Changing a minibinder against leucine-responsive regulatory protein

The target is the bacterial leucine-responsive regulatory protein.

Target sequence: MEALSKTDKKILSLLQKDGRMSVAEIGRRVGLTASPCTDRIKRLESQGVITGYYARLSPTKLDAGLVVFVQVTLQRTAGDAFKTFTDAIELIPEVEECHLVSGEFDFLVKARVKDMTHYKDLLAGSLLQLPNVQESKSYPVMESVVQRSGIRL

Starting binder: MELIEETDLLDERGYRIIREVWEMQAPAPDSPDPDDLEDVTAIIIFTYNPNGNLVIISTRRYVN

Modelled complex:
């Protein structure tokens, strides 16, 4: 993979702040005309540096304002226990993130739900049914202090 | 899932601990058949601080 130029990083920074910024505006800000700017953006996409474009949504306005972090410890029984668990948790739409972590537990899960009633229903109906789970600890988020989007360039 | 037992304890510090015992079925470990279920017990513990806020939910599963 080619090293990113200063201009590439500026383009990426602009797109992270406004993914709908026109090529013309991006070119103006980075000192390129439209054709070379388009070529750079297409290269960044084809190289997988830009993986997609997405709308950022308000959880509060969509009645999904509660985040719960869940620490999960699996039973150490068989070599496929982790795959069986990850296949199952992938099907749970309220699960936003699931990470295999180092340390005293196995997976750190981020679930996004409407409220604690919804979370308790999710816990009883889905999370407790996950295969190979020995124990879990759920930490409802009381306040999000810092929540940045994007990668610093 | 079926709730079997629930207890409610207030400790000396003002923490409230609600412990629930549930019976349920879960996929049997080491079985390749996803329909092969075993009976398990789940313990769910809700811990509230003295201000009444839920601070943690802990679960543990075990075979009866």
């Amino acid at each position: 993979m080619e090293a990113l130029s200063k201009t590439d990083k500026k383009i990426l920074s602009l797109l992270q702040k406004d993914g709908r910024m026109s090529v013309a505006e991006i070119g103006r800000r980075v000192g390129l005309t439209a054709s070379p700017c388009t070529d750079r953006i297409k290269r960044l996409e084809s190289q997988g540096v830009i993986t997609g474009y997405y709308a950022r949504l308000s959880p509060t306005k969509l009645d999904a304002g509660l985040v719960v972090f869940v620490q999960v410890t699996l039973q150490r029984t068989a070599g496929d226990a982790f795959k069986t668990f990850t296949d199952a948790i992938e099907l749970i739409p309220e699960v936003e993130e699931c990470h295999l972590v180092s340390g005293e537990f196995d997976f750190l899960v981020k679930a996004r739900v409407k409220d604690m009633t919804h979370y308790k229903d999710l816990l009883a109906g889905s999370l407790l049914q996950l295969p190979n789970v020995q124990e879990s600890k759920s930490y409802p988020v009381m306040e999000s202090v810092v929540q940045r989007s994007g990668i610093r360039l | 899932m079926e709730l079997i037992e629930e207890t409610d304890l207030l400790d000396e510090r003002g923490y409230r601990i609600i412990r629930e015992v549930w019976e349920m079925q879960a996929p049997a470990p080491d079985s390749p058949d996803p329909d092969d279920l075993e009976d398990v017990t789940a313990i769910i513990i809700f811990t509230y601080n003295p201000n009444g806020n839920l601070v943690i939910i802990s679960t543990r599963r075990y075979v009866n």

Every structure here, and every judgement that a change strengthens, weakens or preserves binding, is computed rather than measured.

With I57Y/R61K, the binder is predicted to hold the target far less firmly than the starting design does. Both positions lie on the binder's fourth strand, which pairs with a target strand through backbone hydrogen bonds. Binder Ile57 pairs with target Ser138 and rests against target Tyr119, while binder Arg61 pairs with target Gln134 and hydrogen-bonds to the target backbone at Leu128 and Leu130. Tyrosine may be too bulky, and lysine offers fewer hydrogen-bond donors than arginine, but the variant has no reliably modelled complex in which to check either idea. The starting design remains the running best.

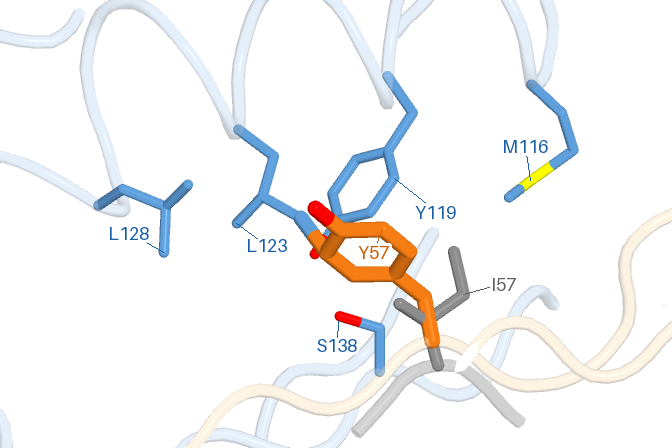
I57Y is shown with the old side chain in gray, the new one in orange and target residues, including Tyr119, Leu123 and Ser138, in blue. In every panel, a dashed line is a polar contact in that particular model; the text counts only contacts that most of the models share.

Carrying I4L, the binder is expected to bind the target more readily. Position 4 is on the binder's first strand, and neither isoleucine nor leucine makes lasting contact with the target, so the contacts do not explain the gain. Moving the side chain's branch point may suit the binder's own packing. This variant becomes the running best.

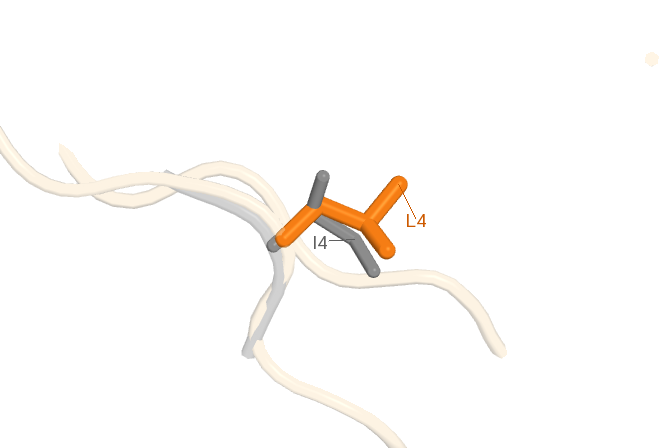
I4L is shown with no target residue near enough to draw.

Once I44A/I57T is introduced, the binder is predicted to bind far more loosely. In the running best, Ile44 on the third strand lies against target Leu128, and Ile57 against target Tyr119 and Ser138. The variant cannot be placed on the target with confidence. Both changes remove nonpolar surface, which could leave the target's hydrophobic side chains poorly covered, though their effects cannot be separated. Neither is kept.

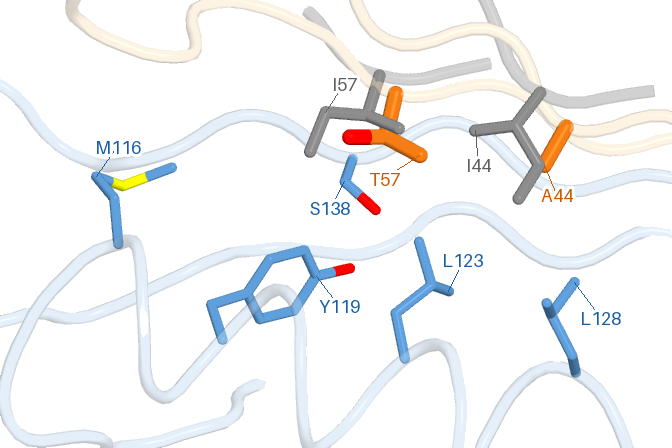
I57T and I44A are shown with target Met116, Tyr119, Leu123, Leu128 and Ser138.

With L54D/R61N, the modelled binder holds the target less firmly. Binder Leu54, in a loop, lies against target Met116, whereas aspartate meets target Met142 instead. Binder Asn61 preserves the pairing with target Gln134 and the hydrogen bonds to the target backbone at Leu128 and Val133, but loses arginine's bond to Leu130. Either the lost hydrophobic contact or asparagine's shorter reach could be responsible, and both changes are dropped.

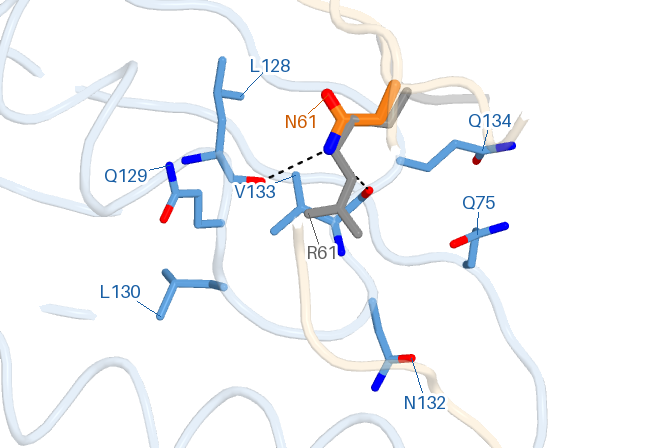
R61N is shown among target residues including Leu128, Leu130, Val133 and Gln134.

Given P29V/I56L, the binder is predicted to bind more readily. In a binder loop, Pro29 only grazes target Asn132, while valine settles against target Gln75. On the fourth strand, Ile56 touches target Lys137 and Tyr139, and leucine retains only Tyr139. Removing proline's rigid ring may let the loop fit the target better, but the gain could come from either change. Both join I4L in the running best.

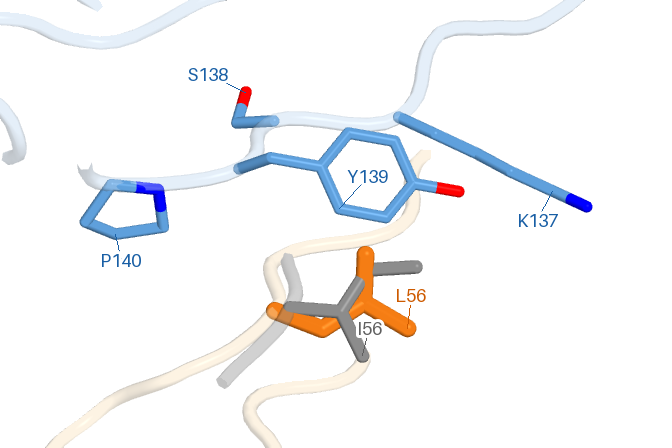
I56L is shown beside target Lys137, Ser138, Tyr139 and Pro140.

Once M1I/I57Y is in place, computed binding is far looser. Binder Met1 normally covers target Ala124 and Leu128, and binder Ile57 now sits against target Tyr119 and Leu123. No dependable complex emerges for the variant. Tyrosine at 57 has accompanied a large loss with two different partner changes, which suggests that its ring fits poorly, although it has not been tested alone. The running best stands.

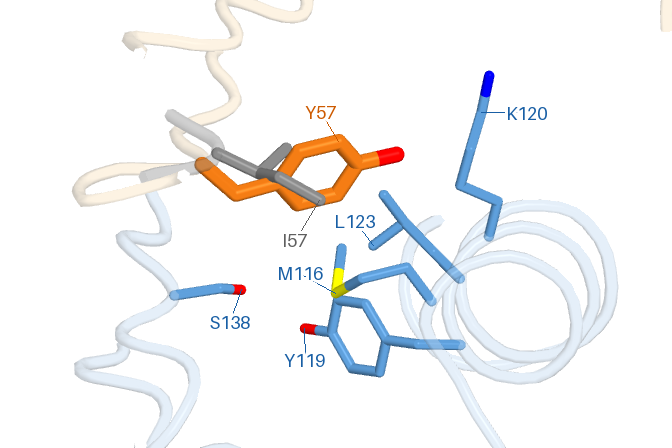
I57Y is shown with target Met116, Tyr119, Lys120, Leu123 and Ser138.

With V55I/T59Q, the binder is expected to hold the target far less firmly. Both changes are on the fourth strand, where residue 55 only skims the target before and after. Binder Thr59 does two jobs, hydrogen-bonding to target Ser136 and nestling against target Leu123 and Leu128. Glutamine keeps the strand pairing and a bond to Ser136, but loses Leu123 and the additional bond to the Ser136 backbone. Binder Tyr48 also loses its hydrogen bond to target Lys120. Threonine's compact combination of hydroxyl and methyl groups probably suits this partly polar spot better. Neither change is carried forward.

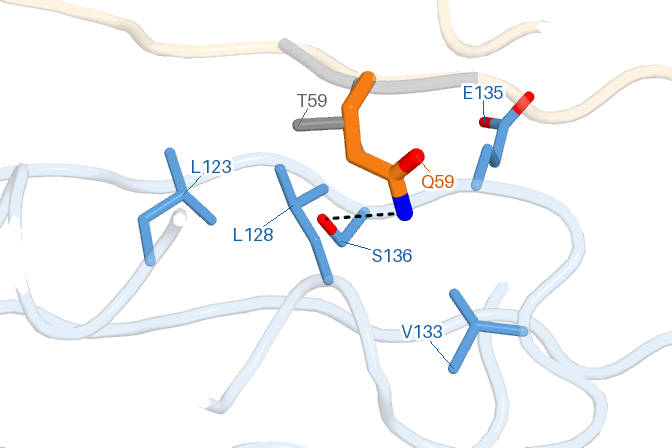
T59Q is shown among target residues including Leu123, Leu128 and Ser136.

Carrying M1L/L56H, the binder is predicted to bind far less readily. Leucine at the binder's N terminus merely brushes target Ala124 and Gln129, giving up methionine's contact with target Leu128. Binder His56 touches target Lys137 and Tyr139 and hydrogen-bonds to the latter, and binder Ile57 gains contact with target Ser138. Added contacts evidently need not mean improvement. The cost may lie in uncovering Leu128 or in placing a polar ring at 56, and the variant is set aside.

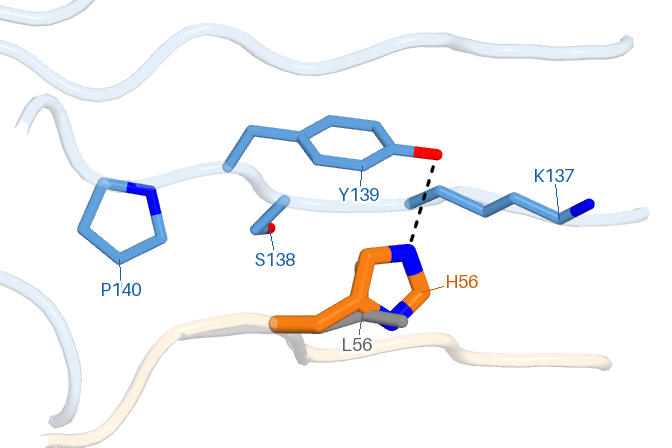
L56H is shown beside target Lys137, Ser138, Tyr139 and Pro140.

Once L54F is made, the modelled binder binds far more loosely. Phenylalanine still meets target Met116, and binder Ile57 gains contact with target Ser138, but binder Met1 leaves target Leu128 and binder Tyr48 loses its bond to target Lys120. Because this is a single change, those distant effects trace to position 54. The larger ring plausibly shifts how the whole binder sits. Leucine stays.

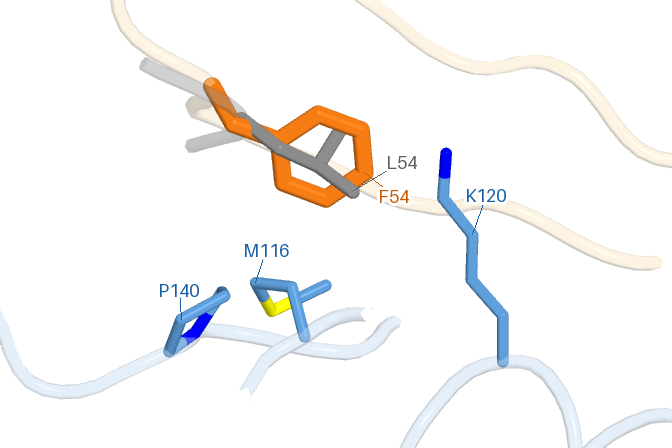
L54F is shown with target Met116, Lys120 and Pro140.

With M24Q/I57F, the predicted hold on the target is far weaker. Met24, on the binder's second strand, lies against target Leu128 and Gln129 in the running best, and glutamine would bring a polar amide to that leucine. Like the other variants altered at 57, this one yields no trustworthy complex. Phenylalanine lacks tyrosine's hydroxyl, so shape may be the difficulty beside target Tyr119 and Leu123, though M24Q could contribute. Both changes are discarded.

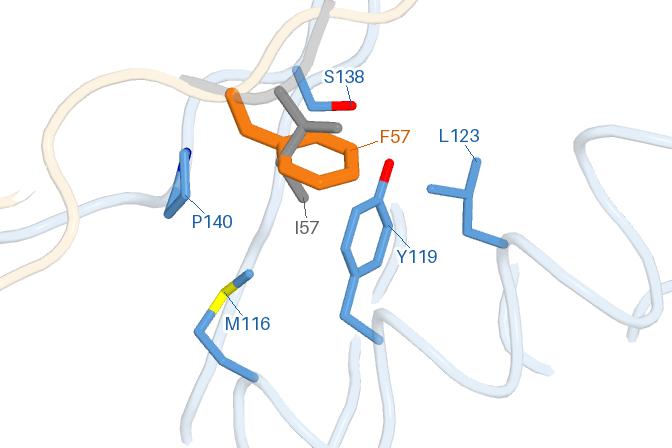
I57F is shown among target residues including Tyr119, Leu123 and Ser138.

Given V29L/D30G, the binder is expected to bind more readily. Where binder Val29 reaches only target Gln75, the longer leucine also lies against target Thr77 and Asn132. Even polar residues have carbon surfaces that leucine can cover. Binder residue 30 keeps its hydrogen bond to target Asn132, since that bond uses the binder's backbone. Leucine's reach, glycine's flexibility or the removal of a charge could each help. Both changes enter the running best.

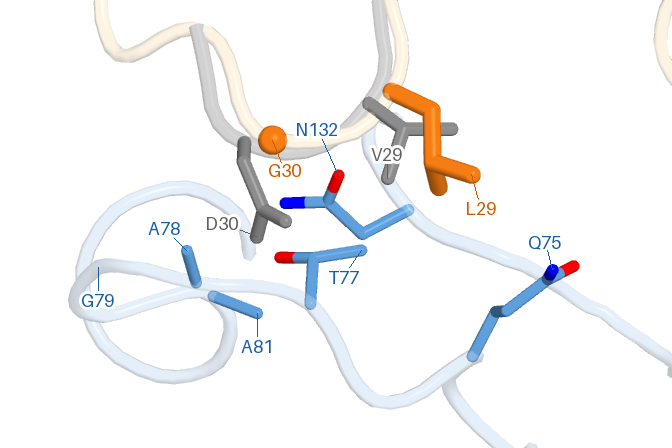
V29L and D30G are shown near target residues including Gln75, Thr77 and Asn132.

Once L9T/P32S is introduced, the binder is predicted to bind about as before. Residue 9, on the binder's first strand, has no persistent target contact in either form, and binder loop residue 32 only grazes target Thr84 as proline or serine. These peripheral sites seem to tolerate small polar side chains without benefiting, so the running best is unchanged.

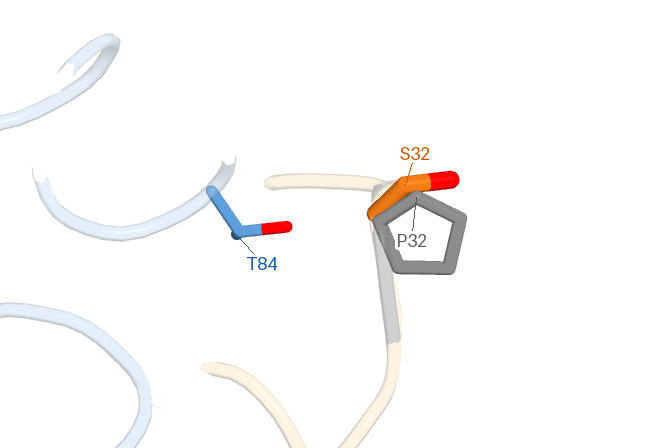
P32S is shown beside target Thr84.

With L54D alone, the modelled binder holds the target far less firmly. Binder residue 54 again trades target Met116 for Met142, and binder Met24 loses contact with target Gln129. This isolates a change previously paired with R61N and shows that it is harmful by itself in the current design. A short, charged side chain is probably a poor substitute for leucine against nonpolar methionine. The change is not kept.

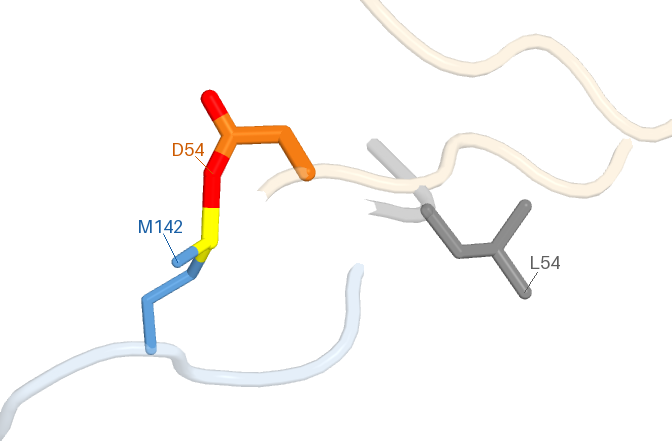
L54D is shown near target Met142, with the old binder overlaid on the new pose.

Carrying P34L/L54D, the binder is predicted to bind far less readily. Binder Pro34, in a loop, has no stable target contact, whereas leucine reaches target Ala88 and Pro131. Binder Val55 also gains contact with target Pro140. However, binder Asp54 abandons target Met116 and only brushes Met142. The new hydrophobic contacts apparently cannot make up for losing Leu54, and the running best stays as it is.

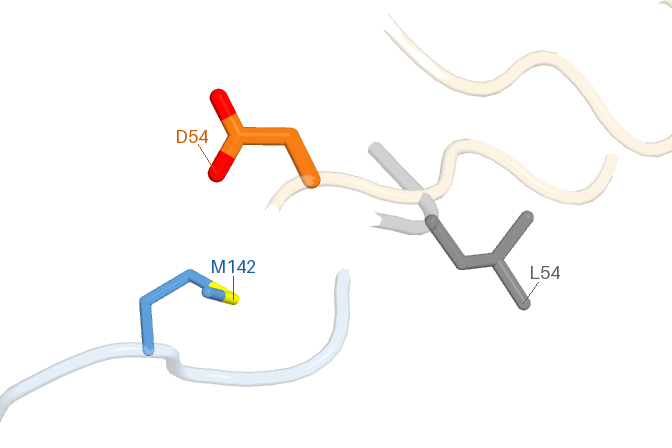
L54D is shown with target Met142, the old binder being superimposed on this variant's pose.

Once L56F/R60M is in place, computed binding is far looser. On the fourth strand, Phe56 adds target Lys137 to leucine's contact with Tyr139, while residue 60 only skims target Gln134 and Glu135 in either form. Binder Leu54 also gains contact with target Lys120. These contacts do not explain the loss. The ring may fit awkwardly, or arginine's charge may matter near target Glu135, with which it forms a salt bridge in the starting design. Neither change is retained.

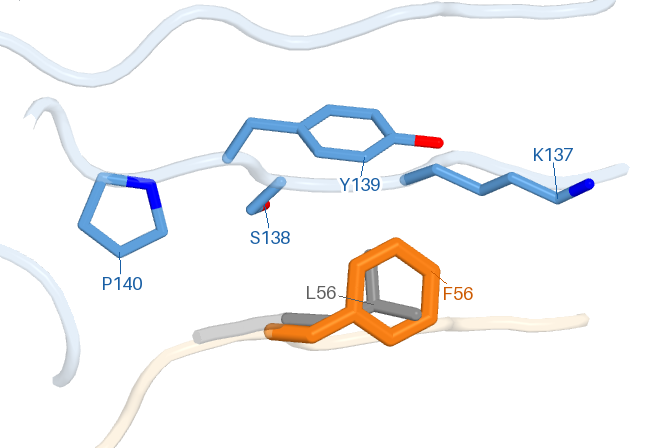
L56F is shown beside target Lys137, Ser138, Tyr139 and Pro140.

With V63I, the binder is expected to hold the target about as firmly as before. This position near the end of the fourth strand makes no lasting target contact with either side chain. Nearby, binder Arg60 gains contact with target Glu135 and binder Arg61 bonds to the backbone of target Val133, without evident benefit. The running best keeps valine.

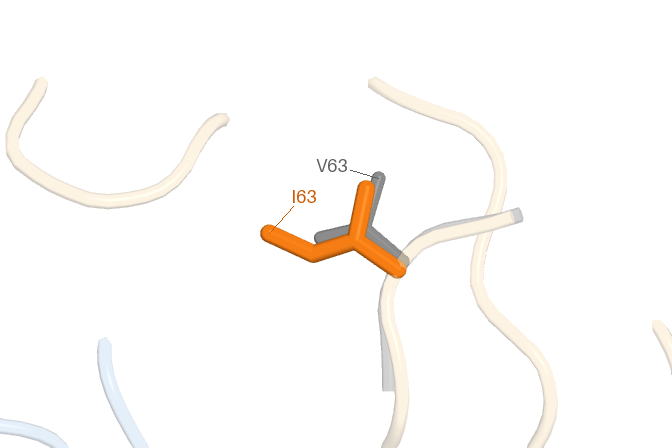
V63I is shown with no target residue close enough to appear.

Given M24I/A26S, the binder is predicted to bind less readily. On the second strand, Ile24 keeps methionine's contact with target Leu128 but loses Gln129. Binder Ser26 hydrogen-bonds to the backbone of that glutamine, which alanine hardly touches, and binder Arg60 gains contact with target Glu135. Methionine's longer, flexible chain may be worth more than the new bond, though the two changes are not tested separately. Both are dropped.

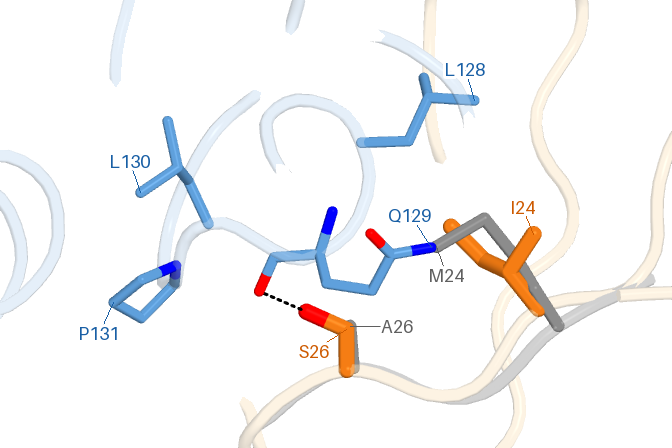
M24I and A26S are shown with target Leu128, Gln129, Leu130 and Pro131.

The best design overall carries I4L/P29L/D30G/I56L relative to the start. It is predicted to bind far better than the starting design, and its interface is modelled with confidence.

Final binder: MELLEETDLLDERGYRIIREVWEMQAPALGSPDPDDLEDVTAIIIFTYNPNGNLVLISTRRYVN

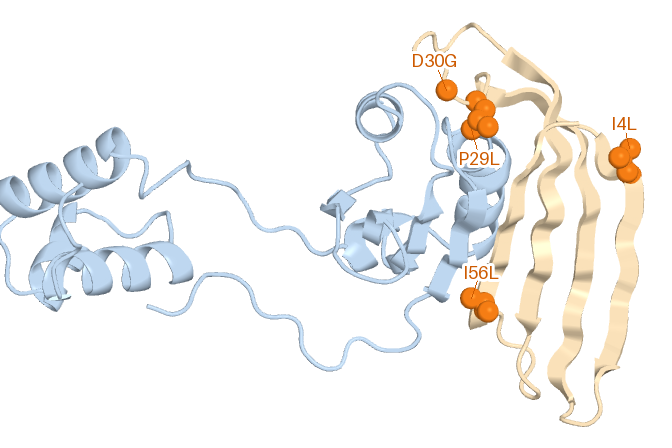
The final complex is shown with the target in pale blue, the binder in pale orange and the side chains that differ from the start as orange spheres.

The predictions favor a binder that pairs its fourth strand with the target, joining the backbones of binder Ile57, Thr59 and Arg61 to target Ser138, Ser136 and Gln134. The preferred side chains appear to be a branched hydrophobic one at 57 against target Tyr119, a compact hydroxyl-bearing one at 59, and a long hydrogen-bond donor at 61. Around that strand, binder Met1, Met24 and Ile44 cover target Leu128, while binder Phe46 and Tyr48 engage target Lys120. Leucine is favored at binder position 54 against target Met116, at 56 against target Tyr139, and at 29, followed by glycine, against target Gln75, Thr77 and Asn132. Leucine at binder position 4 also helps, without steady target contact.

The predictions argue most directly against aspartate or phenylalanine at binder position 54, each tested alone. On the weaker evidence of paired changes, they also disfavor aromatic rings at 56 or 57, threonine at 57, glutamine at 59, and replacing the binder's arginines at 60 and 61 or its residues around target Leu128. Across this interface, they favor well-fitting aliphatic side chains around an intact strand pairing over extra bulk or extra contacts alone.